# Reshaping a nanobody paratope against a DUF1540 domain-containing protein

The target is a DUF1540 domain-containing protein from Bacillota, and the binder is a nanobody.

Target sequence: MTKLNCCVESCAFNKSECCCLNNIEVGGHKAEAPTNTCCQSFEEKSEAFTNDAMEPEMHLEVACEAKNCVYNSQGMCDAEHIDIAGISASAIGETLCATFHCE

Starting binder sequence: QVQLVESGGRLVQTGGSLRLSCAASGDTFSNLTMGWFRQAPGKEREFVAAIGRVQNVTYYADSVAGRFTISRDNAKNTVALQMNSLKPEDTAIYYCAARLITYDRPSTDYWGQGTQVTVSS

Folding the sequences together gives this model.
């Protein structure tokens, strides 16, 4: 379980800079920088597709395709804290994992 | 470009059941959040149900919660709305809707042409 802060305010699952999902998927199979990563779970907010009954999670499971990230352990993130960025994203590629680091 | 075709609307008696189906084509179905809206004569179109592309999260309007069930079949590129315990107030044209979420373009909404559901007393 990883503590998540998400600044993607345009995401339907963002509530108070937390995520309402129990798990997310970070993309970027061959990422070399945070901008090559993304939140695959992103969905653009609208009145019809916003569920106000969902509660934000402080900790969630993070699956990650970026195998070269120092925090990737067998396809899962083992960082204690990650930040997802892309404040006004309207597409998956406008999001990113700001915590990504490769060696 | 996404094309949506609804089917299954018909006349049914109060207390009856009906299953609507929506076939999607023209893009990868797994990238679509799918939903149903309805419009009764003289009223604005209202949300009925949706099922997300992520984790199949379902959403329902209060007026249909517990009576309607939305589901999707990614192998057949379809979404369905099972409507039970139908009431005359459920009479409307039911529209299938899709939101396309992509990597590199803003999300886009698509609408079907609608299927008529009529619930008689």
């Amino acid at each position: 379980m990883t503590k998540l802060n998400c600044c993607v305010e345009s995401c339907a699952f963002n509530k108070s800079e937390c995520c309402c999902l129990n798990n997310i998927e970070v993309g970027g199979h061959k990422a070399e920088a945070p901008t090559n990563t993304c939140c695959q779970s992103f969905e653009e907010k609208s009145e019809a597709f916003t569920n106000d009954a969902m509660e934000p999670e402080m900790h969630l499971e993070v699956a990650c395709e970026a195998k070269n990230c120092v925090y990737n352990s067998q396809g899962m993130c083992d960082a204690e804290h990650i930040d997802i960025a892309g404040i006004s994203a309207s597409a998956i590629g406008e999001t990113l994992c700001a915590t990504f680091h490769c060696e | 470009q996404v094309q949506l075709v609804e089917s299954g609307g018909r006349l049914v008696q109060t207390g009856g059941s009906l299953r609507l189906s929506c076939a999607a084509s023209g893009d990868t179905f797994s990238n679509l959040t799918m939903g149903w809206f309805r419009q009764a004569p003289g009223k604005e179109r209202e949300f009925v149900a949706a099922i997300g592309r992520v984790q199949n999260v379902t959403y329902y309007a209060d007026s249909v919660a517990g009576r309607f069930t939305i589901s999707r079949d990614n192998a057949k590129n379809t979404v369905a709305l099972q409507m039970n315990s139908l009431k005359p107030e459920d009479t409307a044209i039911y529209y299938c809707a899709a939101r396309l979420i992509t990597y590199d373009r803003p999300s886009t909404d698509y609408w079907g042409q609608g299927t008529q559901v009529t619930v008689s007393s």

Every structure and every binding effect described here is a computed prediction; nothing was measured in a laboratory.

## CDR2 and CDR3 along the target's E43–N51 stretch

Round 1 makes Y59E + D109E. Binder residue Y59, in CDR2 (numbering runs sequentially along each chain), lies against the target's N51 and M54. D109, in CDR3, has no steady target contact. The complex formed by the target and the binder bearing Y59E + D109E is likely tighter than with the starting design, so it becomes the incumbent. E59 now touches F49 and T50, and its side chain hydrogen-bonds to T50 and to the backbones of T50 and N51. A polar acid probably suits this polar stretch, but E109 still has no steady partner, and the two substitutions were not separated.

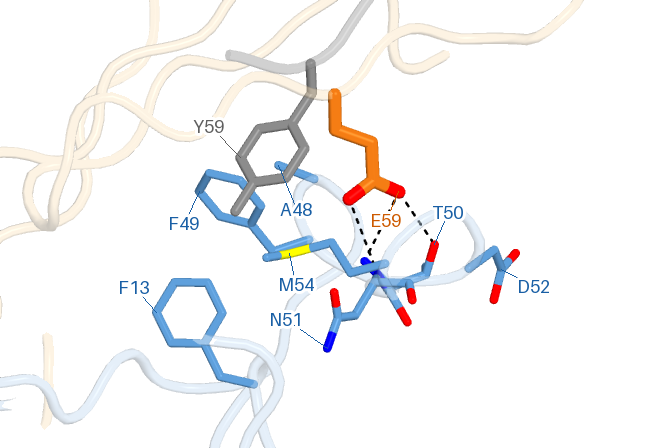
Close-up of Y59E, with the old side chain in gray, the new one in orange and target residues including F49, T50 and N51 in blue. Here and below, any dashes link polar atoms that lie close in one sampled model; the text counts only contacts that most of the models share.

Round 2 tries R53E + I101T. R53, in CDR2, hydrogen-bonds through its side chain to the backbones of Q40 and F42 and forms a salt bridge with E43. I101, in CDR3, rests on F42, E43 and I92. The predicted consequence of R53E + I101T is greatly weakened binding, and the incumbent stays. The model places neither new side chain reliably, so there are no new contacts to read. One plausible factor is that E53 would bring a negative charge towards E43.

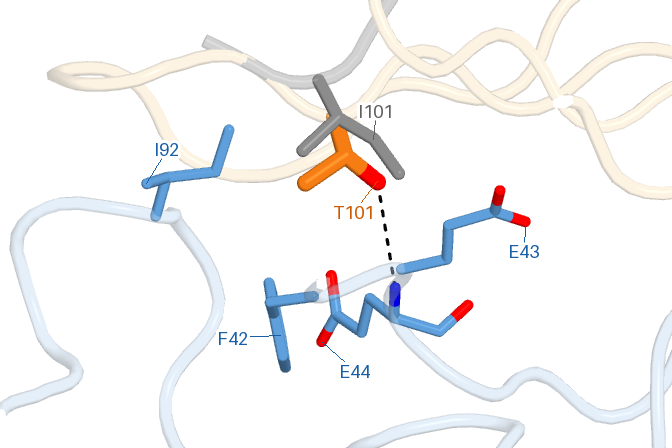
Close-up of I101T, with target residues F42, E43, E44 and I92.

Round 3 combines G52Y + R99K + S107A. G52, in CDR2, has only marginal contact with F49. In CDR3, R99 forms a salt bridge with E44, while S107 hydrogen-bonds to E44 and pairs backbone to backbone with S90. Here's what G52Y + R99K + S107A is predicted to do to this binder: it raises affinity, giving a new incumbent. Y52 lies against F13. K99 forms a salt bridge with E43, touches F49 and hydrogen-bonds to the backbone of E44, and A107 keeps a hydrogen bond to E44 through its own backbone. The added aromatic surface and the retained positive charge may both help, in unknown shares.

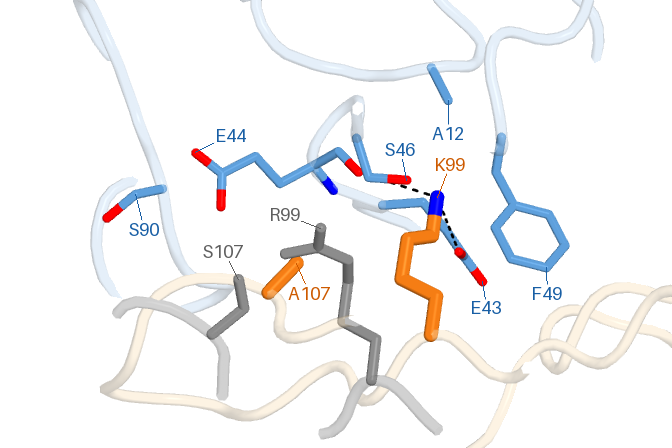
Close-up of R99K and S107A, with target residues including E43, E44, F49 and S90.

## From CDR1 across to the I92 strand of contacts

Round 4 introduces G35M + V57W + T102W. G35, in CDR1, just grazes F49; V57, in CDR2, touches M54; T102, in CDR3, pairs backbone to backbone with I92. G35M + V57W + T102W is predicted to weaken binding to the target by a wide margin, and the incumbent stays. W57 reaches F13, C20 and L21 as well as M54, and M35 gains nothing. W102, however, loses the backbone pairing and only skims A91 and I92. That loss may matter more than the extra aromatic surface, though the substitutions were not tested apart.

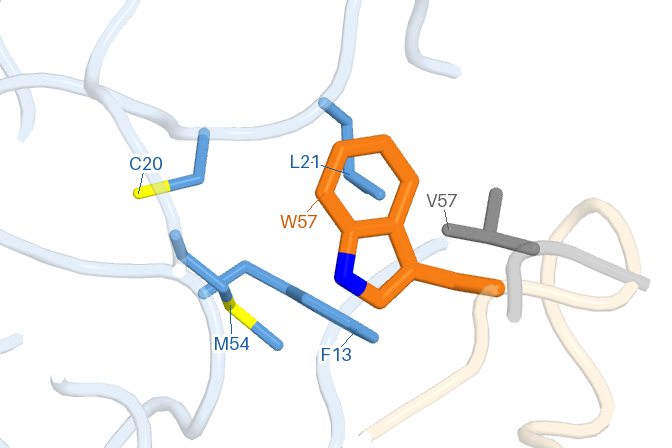
Close-up of V57W, with target residues F13, C20, L21 and M54.

Round 5 makes V54T + T102K + A107L. V54, in CDR2, touches F13, L21, S41 and E43. T102 holds its backbone pairing with I92, and A107 touches E44 and hydrogen-bonds to it through its backbone. Comment attached to V54T + T102K + A107L: it seems, by prediction, to hurt binding, and the incumbent stays. T54 keeps its neighbors and adds hydrogen bonds to S41 and E43, while L107 also reaches S46. But K102 loses the pairing with I92, and E109 loses its contacts with S46, E47 and A48. Those losses plausibly outweigh the gains.

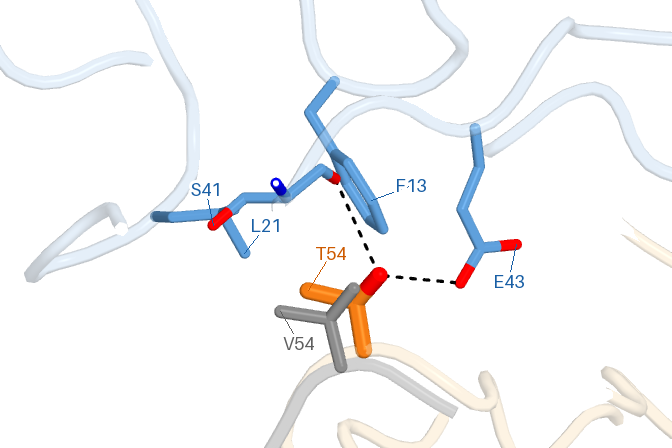
Close-up of V54T, with target residues F13, L21, S41 and E43.

Round 6 pairs T33L + P106N. T33, in CDR1, hydrogen-bonds to E43 and touches F49; P106, in CDR3, touches S90. The T33L + P106N variant's affinity for the target is predicted to decrease sharply, leaving the incumbent in place. L33 still touches F49 but no longer hydrogen-bonds to E43, as expected of a side chain with no polar group. N106 finds no steady contact, so either change could contribute.

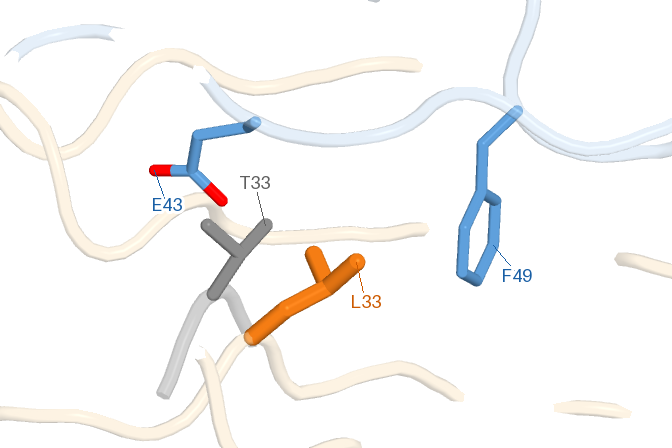
Close-up of T33L, with target residues E43 and F49.

Round 7 makes Y52G + D104E + P106Y. Y52 lies against F13, D104 in CDR3 grazes A91, and P106 touches S90. The complex formed by the target and the binder bearing Y52G + D104E + P106Y is likely much looser than with the incumbent, which stays. G52 only brushes F49, E104 behaves like D104, and Y106 has no steady contact. T33, F37 and A50 also lose their contact with F49. Losing the aromatic ring at 52 is a likely part of the cost, though P106Y clouds the comparison.

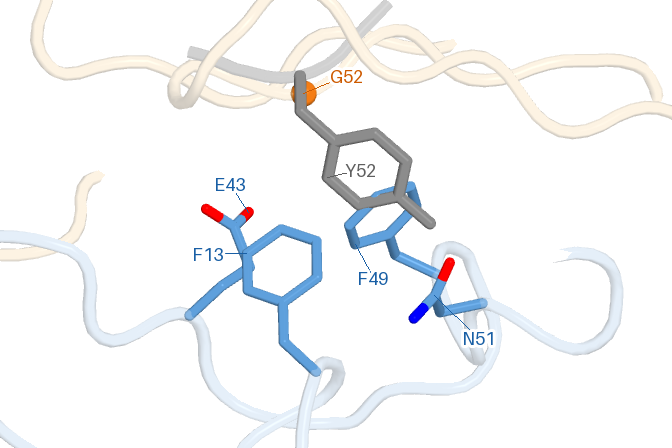
Close-up of Y52G, with target residues F13, E43, F49 and N51.

## The CDR3 hydrophobic contact and its CDR2 neighbors

Round 8 tests I101R + A107Y. I101 rests on E43 and I92; A107 touches E44 and hydrogen-bonds to it through its backbone. The predicted consequence of I101R + A107Y is much weaker binding, so the incumbent holds. R101 touches only I92. Y107 reaches E44 and S46 but loses the backbone hydrogen bond, and R53 loses its salt bridge with E43. A charged side chain is probably a poor match for hydrophobic I92.

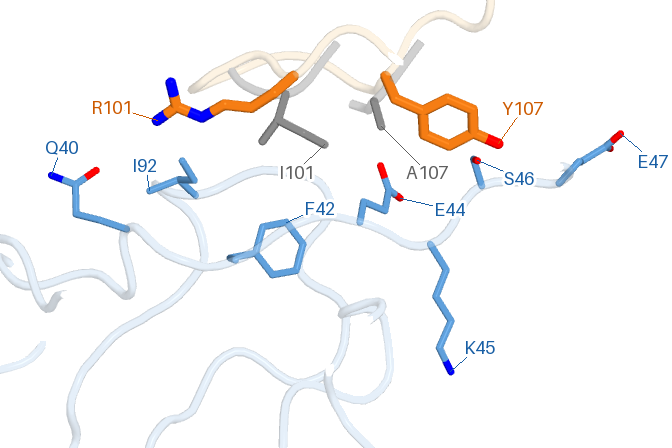
Close-up of I101R and A107Y, with target residues including Q40, E44, S46 and I92.

Round 9 combines G35T + E59D + P106L. G35 grazes F49, and P106 touches S90. E59 touches N51 and A53, and its side chain hydrogen-bonds to the backbones of D52 and A53. Here's what G35T + E59D + P106L is predicted to do to this binder: it lowers affinity substantially, and the incumbent stays. None of the new side chains is placed reliably, so the contacts offer no explanation.

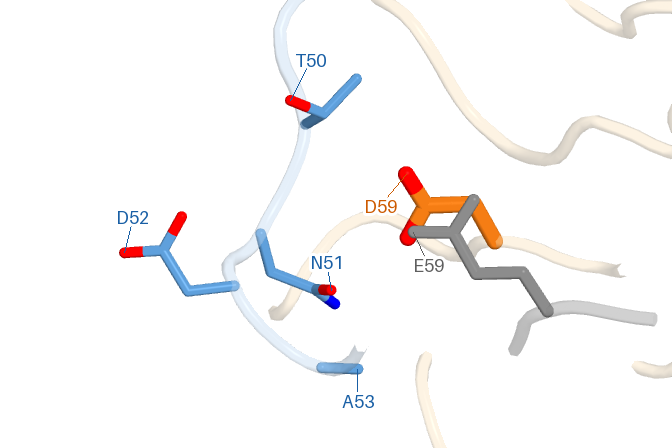
Close-up of E59D, with target residues T50, N51, D52 and A53.

Round 10 makes Y52R + E59M + I101R. Y52 lies against F13, E59 has the N51–A53 contacts just described, and I101 rests on E43 and I92. Y52R + E59M + I101R is predicted to weaken binding to the target strongly, and the incumbent stays. R52 keeps F13 and gains a salt bridge with E43, and R101 hydrogen-bonds to Q40. M59 keeps only N51, K99 loses its own salt bridge with E43, and T102 loses its pairing with I92. R52 may be replacing a charge partner for E43 more than adding one.

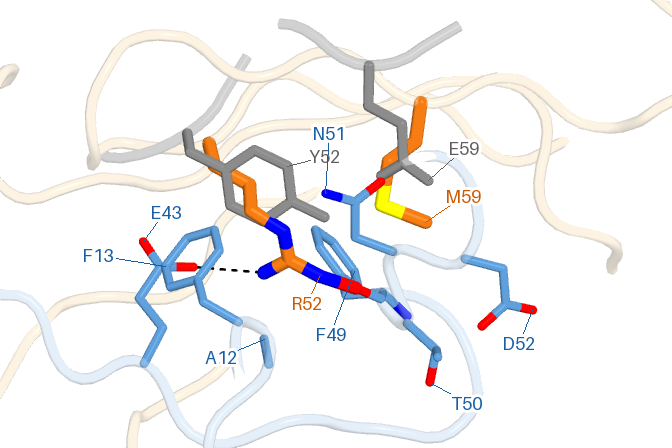
Close-up of Y52R and E59M, with target residues including F13, E43, F49 and N51.

Round 11 tries G35H + E59K + I101L. The three old residues have the same contacts as before: G35 grazes F49, E59 holds N51 to A53, and I101 rests on E43 and I92. Comment attached to G35H + E59K + I101L: it seems, by prediction, to hurt binding badly, and the incumbent stays. K59 forms a salt bridge with D52, and L101 touches F42, E43 and I92. H35 touches F49, while T33 and A97 lose it. The bulkier histidine may be displacing them.

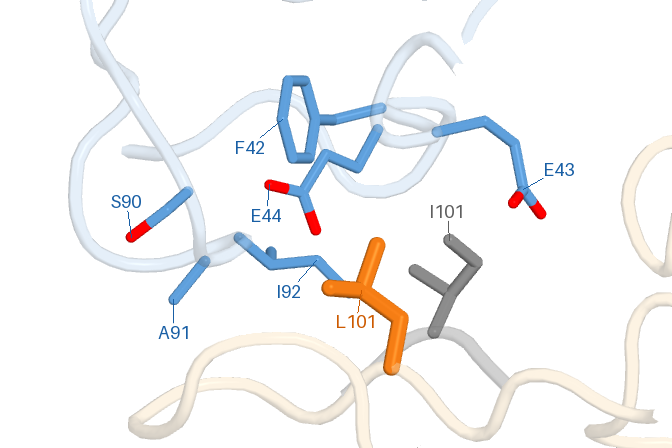
Close-up of I101L, with target residues including F42, E43 and I92.

## The CDR3 flanks and the G93 end

Round 12 makes A97P + R105K + E109P, all in CDR3. A97 touches F49, and R105 grazes S90 and A91. E109 hydrogen-bonds to S46 and to the backbones of E47 and A48, although its charge sits close to that of E47. The A97P + R105K + E109P variant's affinity for the target is predicted to decrease, and the incumbent stays. P97 only skims F49, K105 changes nothing visible, and P109 has no steady contact. Proline's side chain cannot replace the glutamate's hydrogen bonds, a likely part of the loss.

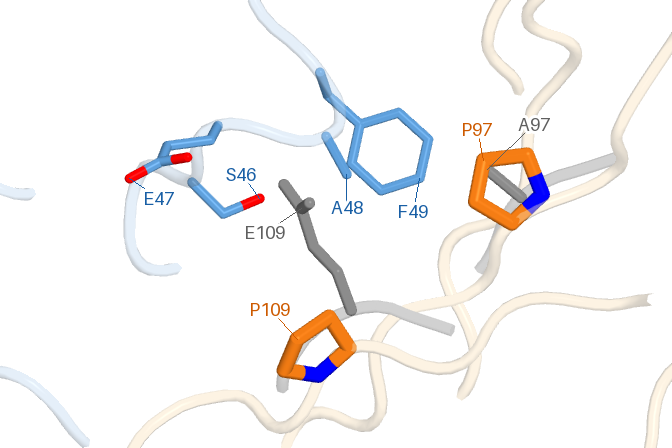
Close-up of A97P and E109P, with target residues S46, E47, A48 and F49.

Round 13 combines V54P + Y103L + D104N. V54 touches F13, L21, S41 and E43. Y103, in CDR3, touches I92 and G93 and pairs with both through its backbone. D104 grazes A91. The complex formed by the target and the binder bearing V54P + Y103L + D104N is likely no different from the incumbent, which is kept. P54 retains only slight contacts, but L103 still covers I92 and pairs with G93, and N104 behaves like D104. New contacts from T33 and Y52 to E43, and from Q55 to S41, may compensate.

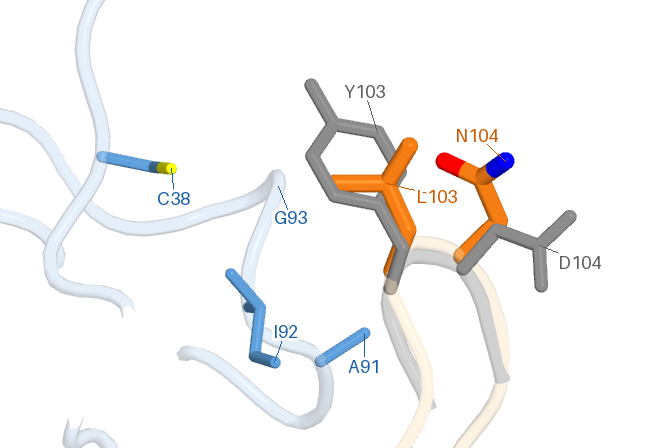
Close-up of Y103L and D104N, with target residues C38, A91, I92 and G93.

Round 14 makes Y52R + E59P + D104I. Y52 lies against F13, E59 holds N51 to A53, and D104 grazes A91. The predicted consequence of Y52R + E59P + D104I is weakened binding, and the incumbent stays. R52 gains a salt bridge with E43 and a hydrogen bond to N51, but P59 only brushes N51, and I104 adds nothing. Proline cannot supply the side-chain hydrogen bonds of E59, which may explain part of the loss.

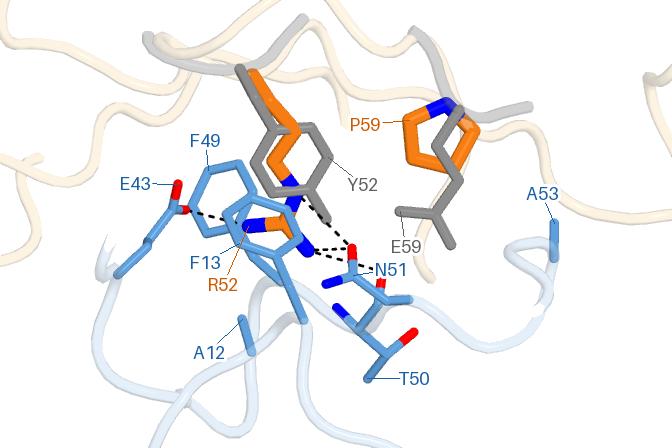
Close-up of Y52R and E59P, with target residues including F13, E43, N51 and A53.

Round 15 tests I101L + Y103S + P106N. I101 rests on E43 and I92, Y103 covers and pairs with I92 and G93, and P106 touches S90. Here's what I101L + Y103S + P106N is predicted to do to this binder: it lowers affinity greatly, and the incumbent stays. L101 loses I92, S103 merely grazes A91, and N106 touches nothing steadily. Small, polar serine probably cannot replace tyrosine's surface over I92.

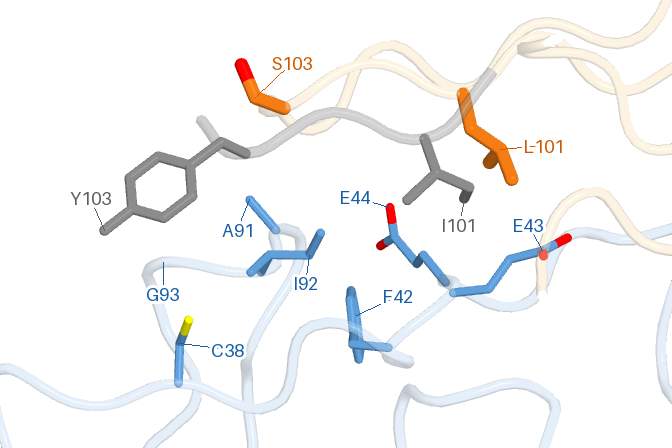
Close-up of I101L and Y103S, with target residues including E43, I92 and G93.

Round 16 makes V57I + E59Y + P106R. V57 touches M54, E59 holds N51 to A53, and P106 touches S90. V57I + E59Y + P106R is predicted to strengthen binding to the target, and the variant becomes the incumbent. I57 only grazes L21, and Y59 touches N51 without the glutamate's hydrogen bonds. R106 keeps S90 and adds a salt bridge with E44. That charge pairing is the likeliest contributor, though it was not isolated.

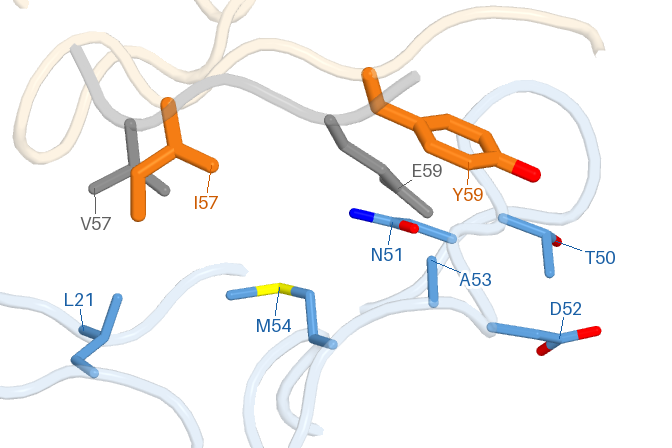
Close-up of V57I and E59Y, with target residues including L21, N51, D52 and M54.

## The complete interface

The round 16 variant is the overall best, with predicted binding far stronger than the starting design's.

Final binder sequence: QVQLVESGGRLVQTGGSLRLSCAASGDTFSNLTMGWFRQAPGKEREFVAAIYRVQNITYYADSVAGRFTISRDNAKNTVALQMNSLKPEDTAIYYCAAKLITYDRRATEYWGQGTQVTVSS

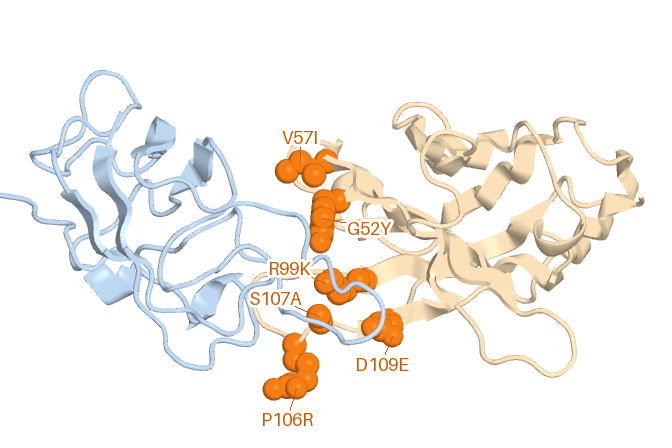
The whole final complex, with the target in pale blue, the binder in pale orange and the side chains that differ from the start as orange spheres.

## What this target wants from a binder

The predictions favor positive charge facing the target's acidic E43 and E44. R53, K99 and R106 supply it in the final design, and T33 adds a hydrogen bond to E43. At 106, asparagine, leucine and tyrosine appeared only in sets that fell sharply; arginine came with a gain.

Around I92 and G93, they favor a hydrophobic residue at 101 and a large one at 103. Every set replacing I101, even with leucine, fell sharply. Leucine at 103 held its ground in its set, while serine did not. T102 is best left alone, since both replacements lost its backbone pairing with I92.

Near F13, tyrosine at 52 looks better than glycine or arginine. At 59, glutamate and tyrosine both came with gains, whereas aspartate, lysine, methionine and proline came with losses. Small residues suit positions 35, 97 and 107, near F49 and E44.

The changes to avoid are an acid at 53, bulk at 35 and proline at 109. Because substitutions always came in groups, each of these lessons is a lean, not a proof.